Mutating a nanobody against the proteic killer suppression protein

Target, the proteic killer suppression protein or a domain of it: MIISITHKGLRQFWENDDPSLLPTAYIEKIRRILYLLNHQSPLRELQLLRRYRLHRLTGNLEDYWSLHITPNYRIIFRIVDDDVHLVNFLDYHNKKSKL

Starting nanobody, numbered sequentially like the target rather than by an antibody scheme: QVQLVEYGGGSVQAGGYLRLSCVASGSLSSIFYVGWYRQAPGKERELVASILDDGDTGYADSVKGRFTISRDNAKNTVYLQMNSLKPEDTAVYYCAALSSSYPSIFYWGQGTQVTVSS

Computed backbone of the complex, before any changes:
């Protein structure tokens, strides 16, 4: 189950169905990912969906998993005992936007 | 509520084929995920194939190239075509679904036995 979401746009989409801070073309794919993350099953369902390219991250984010939406858009999260934490949406087009 | 019933299990020789059906009592339009799972005696249940409502599919490495999942929304049915069957495919096969109305809950079928003899 999804326990926490750190990205504001994902959180308002998940909680209030407000997609206004997310890329319009990918809203339905993001919704499917959030539904798959929120069920009680382990990572195995996501692992079979090869287009999502589920993998663990290394370095500063080594406790995170990553799902591909596009080469520039990712969803990352941590998982503990089938619970999903710290769900974040990454946009590599402009990394300076976080400064 | 969604009820799922599996059909098409049986006994075949190695190298044979079977087609499983998963028939939903409700419309598939609210079901965004269907997976076929299998469980052999003394083993954990494993996911073998899945299909999303956008047509995206996934396969376990052990069945890739031999099994094909498909859905027919007009018949409220998801199929698993199983070709080139091996004795290690022997298991009870279950379909399971996630609905957008209740996305935290898997709906499970009762299962159908597949037995592959050498």
């Amino acid at each position: 189950m999804i326990i926490s979401i750190t990205h504001k746009g994902l959180r308002q989409f998940w909680e209030n169905d407000d997609p206004s801070l997310l890329p319009t073309a990918y809203i339905e794919k993001i919704r499917r990912i959030l539904y798959l993350l929120n069920h009680q099953s382990p990572l195995r369902e996501l692992q079979l969906l090869r287009r999502y390219r589920l993998h663990r991250l290394t370095g500063n984010l080594e406790d995170y998993w990553s799902l591909h939406i596009t080469p520039n858009y990712r969803i990352i999260f941590r998982i503990v005992d089938d619970d999903v934490h710290l769900v974040n949406f990454l946009d590599y087009h402009n990394k300076k936007s976080k400064l | 509520q969604v009820q799922l019933v599996e059909y098409g299990g049986g006994s075949v020789q190695a190298g044979g084929y079977l087609r499983l059906s998963c028939v939903a009592s409700g419309s598939l339009s609210s079901i965004f995920y269907v997976g076929w799972y299998r469980q052999a005696p003394g083993k954990e249940r494993e996911l073998v194939a899945s299909i999303l409502d956008d047509g995206d599919t996934g396969y376990a490495d052990s069945v890739k190239g031999r099994f094909t999942i498909s859905r027919d929304n007009a018949k409220n049915t998801v199929y698993l075509q199983m070709n080139s069957l091996k004795p290690e495919d022997t298991a009870v096969y279950y379909c399971a679904a996630l609905s957008s109305s209740y996305p935290s809950i898997f709906y499970w079928g009762q299962g159908t036995q597949v037995t592959v003899s050498s």

All structures and binding effects described here are predicted by computation and have not been measured in a laboratory.

With the starting nanobody as the parent, what is the effect of Tyr33 to Phe in CDR1 and Ser100 to Asp in CDR3?

Result: The pair is predicted to impair binding severely. In the parent, Tyr33 rests against target Leu36 and Glu45, and Ser100 against target Tyr35. The mutant cannot be placed reliably, so its contacts are unknown. Losing the tyrosine hydroxyl or putting a charge beside the target's aromatic ring could be responsible.

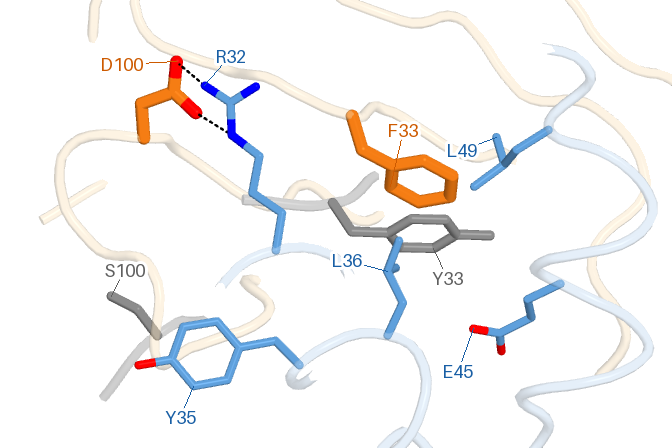
Tyr33 to Phe and Ser100 to Asp near target Tyr35, Leu36 and Glu45, with old side chains gray, new ones orange and target residues blue. Each close-up shows one of several predicted models, with close polar atoms joined by dashes; a bond that most other predictions lack is treated as absent in the text.

How does the parent respond to Tyr33 to Asp together with Ser104 to His in CDR3?

Result: The modelled interface deteriorates sharply. The nanobody moves, and Asp33 forms a salt bridge with target Arg32. His104 also lies against that arginine, giving up the serine's hydrogen bond to target Asn38. Binder Phe32 leaves target Tyr35 and Leu36, suggesting that new charge pairs do not repay the lost hydrophobic packing.

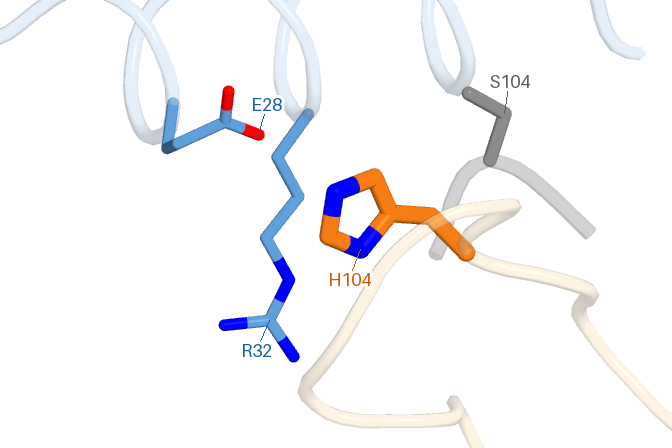
Ser104 to His near target Glu28 and Arg32, with the old binder laid onto the new pose.

What follows from Thr57 to Tyr and Tyr59 to Phe, both in CDR2?

Result: Predicted binding is essentially unchanged, and the parent stays. Thr57 only grazes target Leu48 and Leu49, whereas Tyr57 lies against target Arg50 and hydrogen bonds to it, including backbone to backbone. Position 59 brushes target Leu48 with either ring. The gains may be offset elsewhere, as binder Leu47 loses target Glu45 and binder Ser100 loses target Tyr35.

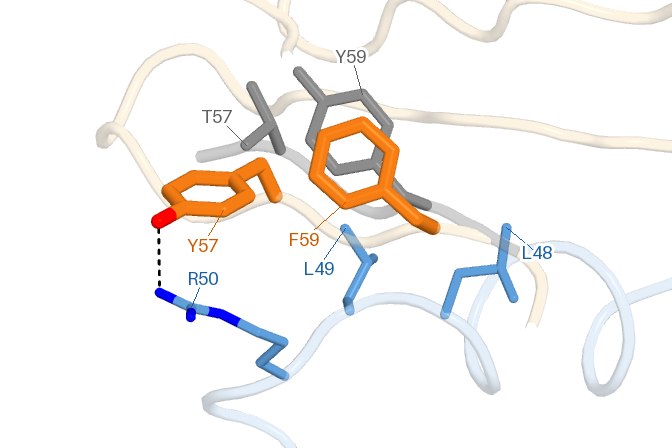
Thr57 to Tyr and Tyr59 to Phe beside target Leu48, Leu49 and Arg50.

How does a mutant with Phe32 to Leu in CDR1 and Gly58 to Phe in CDR2 fare?

Result: It is computed to be highly unfavorable, with no dependable binding mode. The parent's Phe32 covers target Tyr35 and Leu36, while Gly58 sits at the edge of target Leu48 and Leu49. Leucine may cover its patch less well, or a ring may not fit where glycine was.

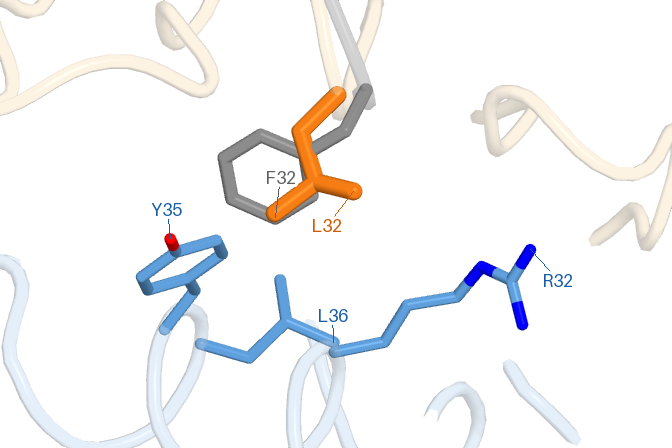
Phe32 to Leu near target Arg32, Tyr35 and Leu36, with the mutant laid onto the parent's pose.

What do Thr57 to Gly and Tyr59 to Ser do in CDR2?

Result: These mutations are expected to reduce affinity. Both positions keep their faint contact with target Leu48, and position 57 with target Leu49. Farther away, binder Phe32 exchanges target Leu36 for Arg32, and binder Ser100 leaves target Tyr35. The local contacts do not explain the decline, though smaller side chains might support CDR2 less well.

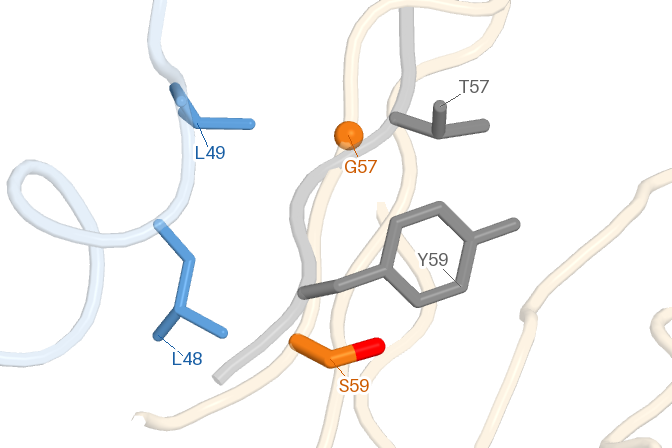
Thr57 to Gly and Tyr59 to Ser beside target Leu48 and Leu49.

What is the outcome of Asp56 to Lys in CDR2 with Ser100 to Gly in CDR3?

Result: The mutant is predicted to weaken binding greatly, and its position on the target is uncertain. The parent's Asp56 lies near target Leu49, Arg51 and Tyr52, where lysine would plausibly be repelled by the arginine. Glycine also removes the side chain that meets target Tyr35, so either mutation could contribute.

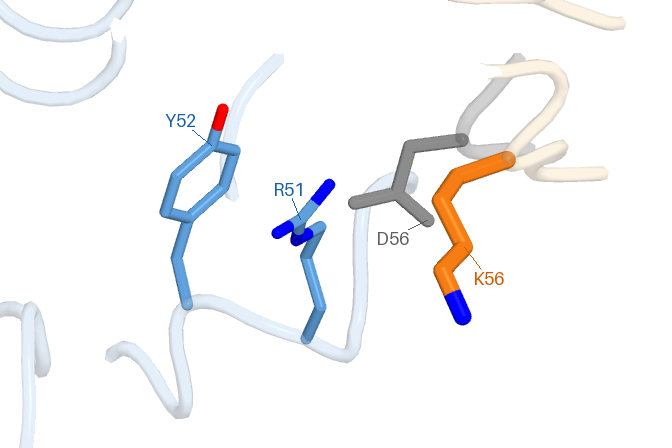
Asp56 to Lys near target Arg51 and Tyr52.

How do Leu52 to Ile in CDR2 and Ser104 to Gly in CDR3 compare with the parent?

Result: The pair is computed to be about neutral and is not kept. Leu52 contacts target Leu49 and Tyr52, while Ile52 retains only Leu49. Gly104 gives up the hydrogen bond to target Asn38 and just skims target Tyr35. The nanobody resettles, with binder Phe32 reaching target Arg32 and binder Tyr33 hydrogen bonding to target Glu45, which may balance the losses.

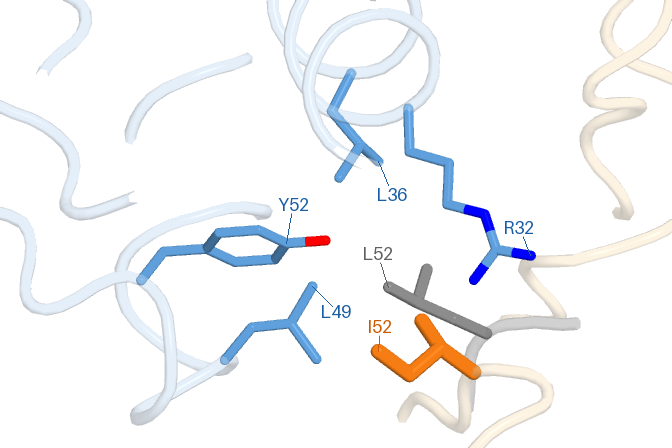
Leu52 to Ile among target Arg32, Leu36, Leu49 and Tyr52.

What happens with Leu52 to Trp and Ser100 to Ile?

Result: Predicted affinity falls steeply, and no trustworthy complex emerges. Leu52 already fits against target Leu49 and Tyr52, so tryptophan may be too large. Isoleucine, which branches close to the backbone, could also sit awkwardly where serine meets target Tyr35.

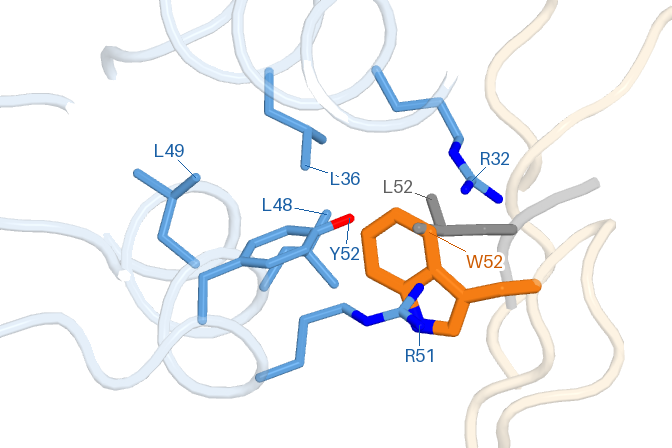
Leu52 to Trp near target Leu36, Leu49, Arg51 and Tyr52.

What is the effect of Asp53 to His in CDR2 combined with Ser104 to Trp?

Result: This combination is computed to be strongly unfavorable, leaving the binding mode unresolved. It replaces the aspartate that forms a salt bridge with target Arg32 and the serine that hydrogen bonds to target Asn38. Histidine at 104 also accompanies a large decline, which hints at little room for rings there.

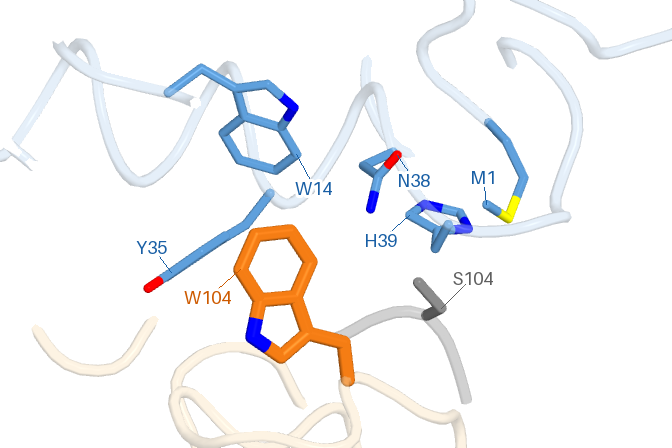
Ser104 to Trp near target Trp14, Tyr35, Asn38 and His39, with the mutant laid onto the parent's pose.

How does CDR2 take Ser50 to Leu and Gly58 to Ile?

Result: The pair is predicted to impair binding heavily, and the mutant finds no convincing placement. In the parent, both small residues lightly touch target Leu49, and Gly58 also skims target Leu48. Hydrophobic side chains might seem a natural match for those leucines, but there may be no space for them.

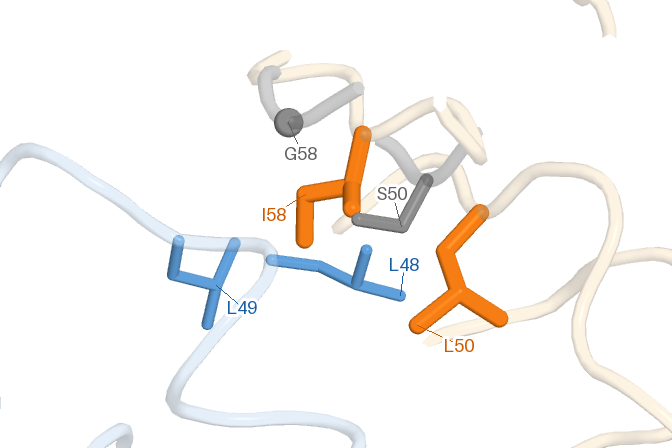
Ser50 to Leu and Gly58 to Ile beside target Leu48 and Leu49.

What comes of pairing Leu52 to Ile with Asp56 to Leu?

Result: The modelled interface deteriorates. Leu56 settles against target Leu49, Arg51 and Tyr52 more closely than aspartate does, but Ile52 loosens its hold on target Leu49 and Tyr52, and binder Phe106 loses target Glu45. Removing a negative charge near the target's arginine may cost more than the added packing returns.

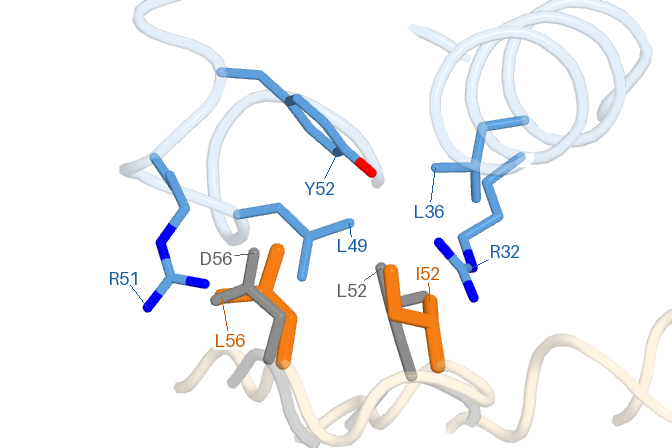
Leu52 to Ile and Asp56 to Leu near target Leu49, Arg51 and Tyr52.

What about Asp56 to Glu together with Ser104 to Gly?

Result: This mutant is predicted to strengthen binding and becomes the parent. Where aspartate makes only glancing contact, the longer Glu56 forms a salt bridge with target Arg51 and hydrogen bonds to the backbone of target Arg50 and Arg51. Gly104 again forgoes target Asn38. The nanobody shifts, bringing binder Asp54 into a salt bridge with target Arg51 and binder Phe32 against target Arg32. Better charge pairing is a plausible reason, although glycine may help permit the shift.

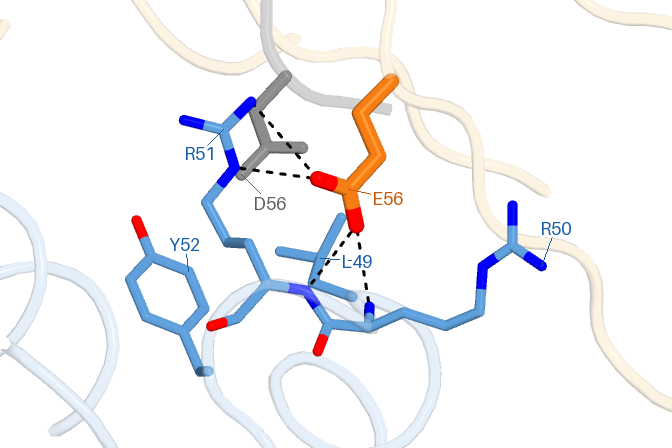
Asp56 to Glu beside target Leu49, Arg50, Arg51 and Tyr52.

In this parent, what do Tyr102 to Arg and Pro103 to Tyr do in CDR3?

Result: They are expected to reduce affinity substantially. Arg102 keeps the tyrosine's contact with target Asp17 and adds a backbone hydrogen bond to target Tyr35, which position 103 only brushes before and after. Binder Leu98 loses target Leu36. These changes hardly explain so large a drop, but proline may be needed to hold the loop's shape.

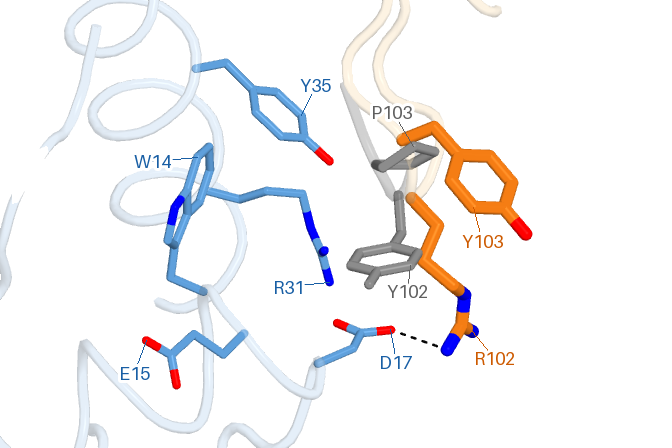
Tyr102 to Arg and Pro103 to Tyr near target Trp14, Asp17, Arg31 and Tyr35.

How does the mutant with Phe32 to His in CDR1 and Ser99 to Asp in CDR3 fare?

Result: It is predicted to weaken binding markedly. Phe32 lies across target Arg32, Tyr35 and Leu36. His32 stays against the arginine and hydrogen bonds to it and to target Tyr52, but abandons the other two. Ser99 skims target Tyr35, while Asp99 has no consistent partner. Polar bonds appear to be a poor substitute for covering this hydrophobic patch.

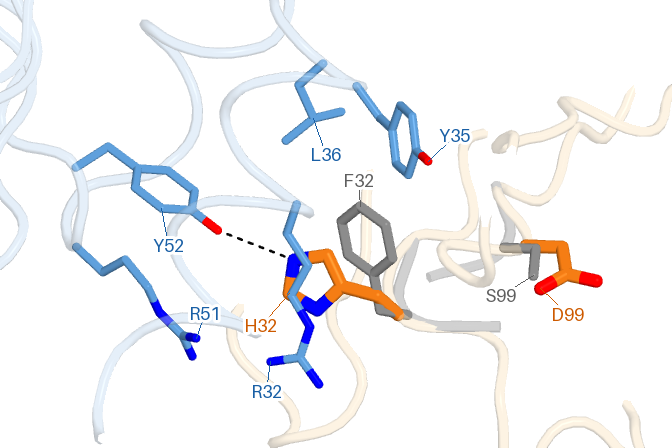
Phe32 to His and Ser99 to Asp near target Arg32, Tyr35, Leu36 and Tyr52.

What follows from Tyr33 to Arg in CDR1 and Gly58 to Asn in CDR2?

Result: The pair is computed to be very unfavorable, and the complex cannot be modelled with confidence. In this parent Tyr33 rests on target Leu36 and Leu49, nonpolar neighbors that probably suit arginine poorly. Gly58, at the edge of target Leu48, may lack room even for a modest polar side chain.

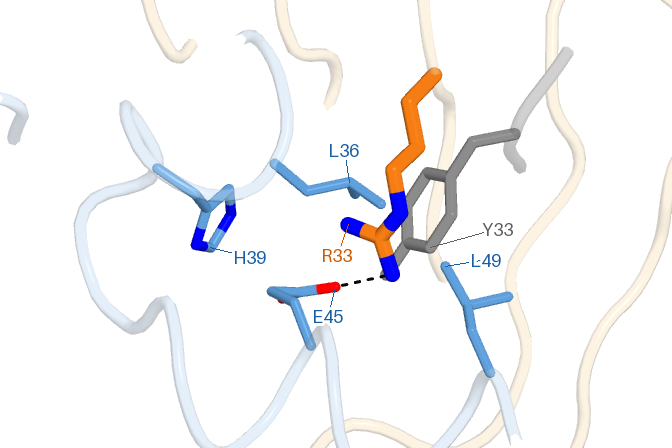
Tyr33 to Arg among target Leu36, His39, Glu45 and Leu49.

What is the outcome of Leu98 to Thr and Ser100 to Leu in CDR3?

Result: The modelled interface improves, and both mutations pass into the new parent. Leu98 contacts target Tyr35 and Leu36, while Thr98 keeps Tyr35 and hydrogen bonds to target His39. Ser100 only grazes its surroundings, but Leu100 lies against target Arg32 and makes a backbone hydrogen bond to target Tyr35. Binder Tyr33 also gains target His39. Either mutation may help, and leucine's shape may fit where aspartate, glycine and isoleucine, in other pairings, bring no benefit.

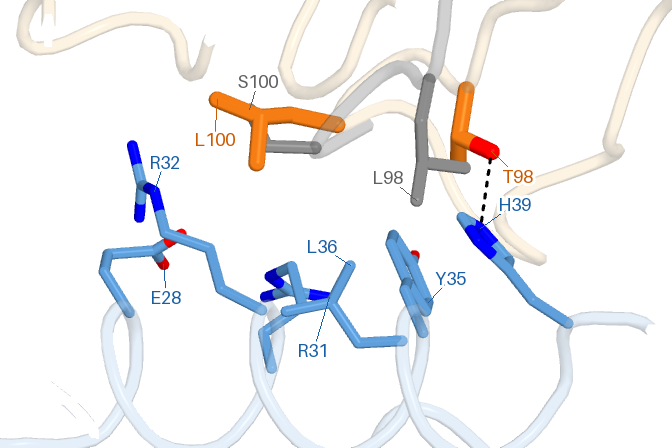
Leu98 to Thr and Ser100 to Leu near target Arg32, Tyr35, Leu36 and His39.

How does this parent respond to Asp53 to His and Glu56 to Asp in CDR2?

Result: The mutant is expected to enhance affinity and is carried forward. His53 rests against target Arg32 in place of a salt bridge. Asp56 still touches target Arg51 but loses the glutamate's salt bridge and backbone hydrogen bonds. Meanwhile binder Phe32 gains target His39, binder Tyr33 exchanges target Leu36 for Glu45, and binder Leu52 reaches Leu36. This repacking may outweigh the polar losses, though the contacts give no clear explanation. Histidine at 53 is evidently tolerated here, so its earlier decline may reflect the accompanying Trp104 or the different parent.

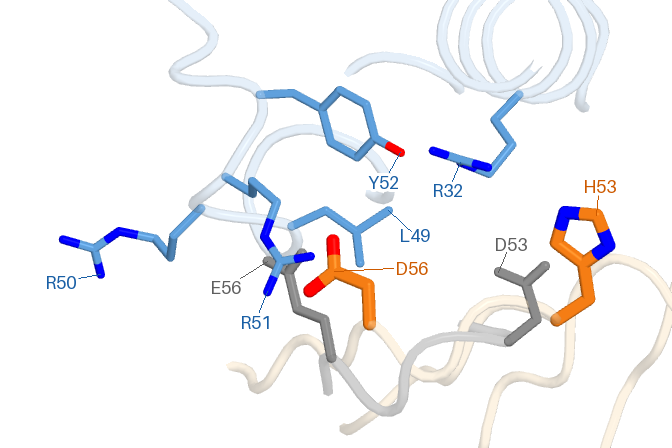
Asp53 to His and Glu56 to Asp near target Arg32, Arg50 and Arg51.

What happens with Phe32 to Trp in CDR1 and Tyr59 to Asp in CDR2?

Result: The pair is predicted to impair binding drastically, with no reliable binding mode. Phe32 is now surrounded by target Arg32, Tyr35, Leu36 and His39, which may leave too little space for tryptophan. Aspartate also replaces a ring that brushes target Leu48 and may support CDR2. The parent is retained.

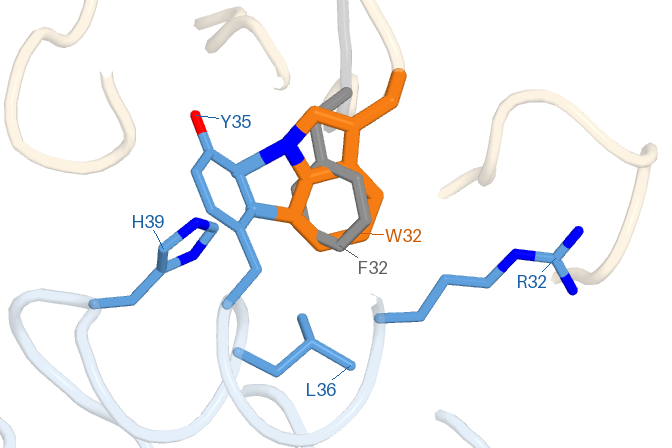
Phe32 to Trp among target Arg32, Tyr35, Leu36 and His39.

The best design overall carries Asp53 to His, Leu98 to Thr, Ser100 to Leu and Ser104 to Gly, with position 56 back at aspartate. It is predicted to bind far better than the starting nanobody, and its interface is modelled with confidence.

Final nanobody: QVQLVEYGGGSVQAGGYLRLSCVASGSLSSIFYVGWYRQAPGKERELVASILHDGDTGYADSVKGRFTISRDNAKNTVYLQMNSLKPEDTAVYYCAATSLSYPGIFYWGQGTQVTVSS

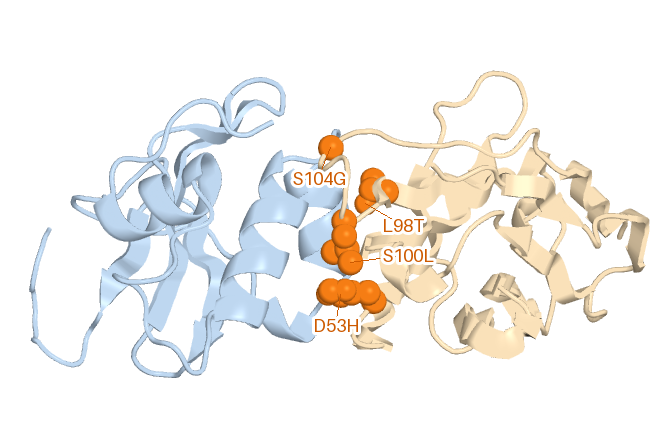
The whole final complex, with the target pale blue, the binder pale orange and side chains that differ from the start as orange spheres.

The predictions favor close packing along the target helix bearing Arg32, Tyr35 and Leu36, and against nearby His39. On the binder, that means phenylalanine at 32, tyrosine at 33 and leucine at 52, which also covers target Leu49. In CDR3 they favor a small hydrogen bonding threonine at 98 for target His39, with leucine at 100 and proline at 103 against target Tyr35. Binder Phe106 meets target His39 and Gln40, and framework Leu47 meets target Glu45 and Leu48.

Beside the target's arginines, the predictions favor acidic residues at binder positions 54, near Arg32, and 56, near Arg51, while position 53 can use histidine. They also favor keeping binder positions 50, 58 and 104 small and 59 aromatic. The changes to avoid are charges at 33, a positive charge at 56, bulk at 58 or 104, and replacements of Phe32 that trade packing for polar bonds or alter its size. Because every mutant carries two mutations, these preferences are inferences from pairs and may depend on the surrounding sequence.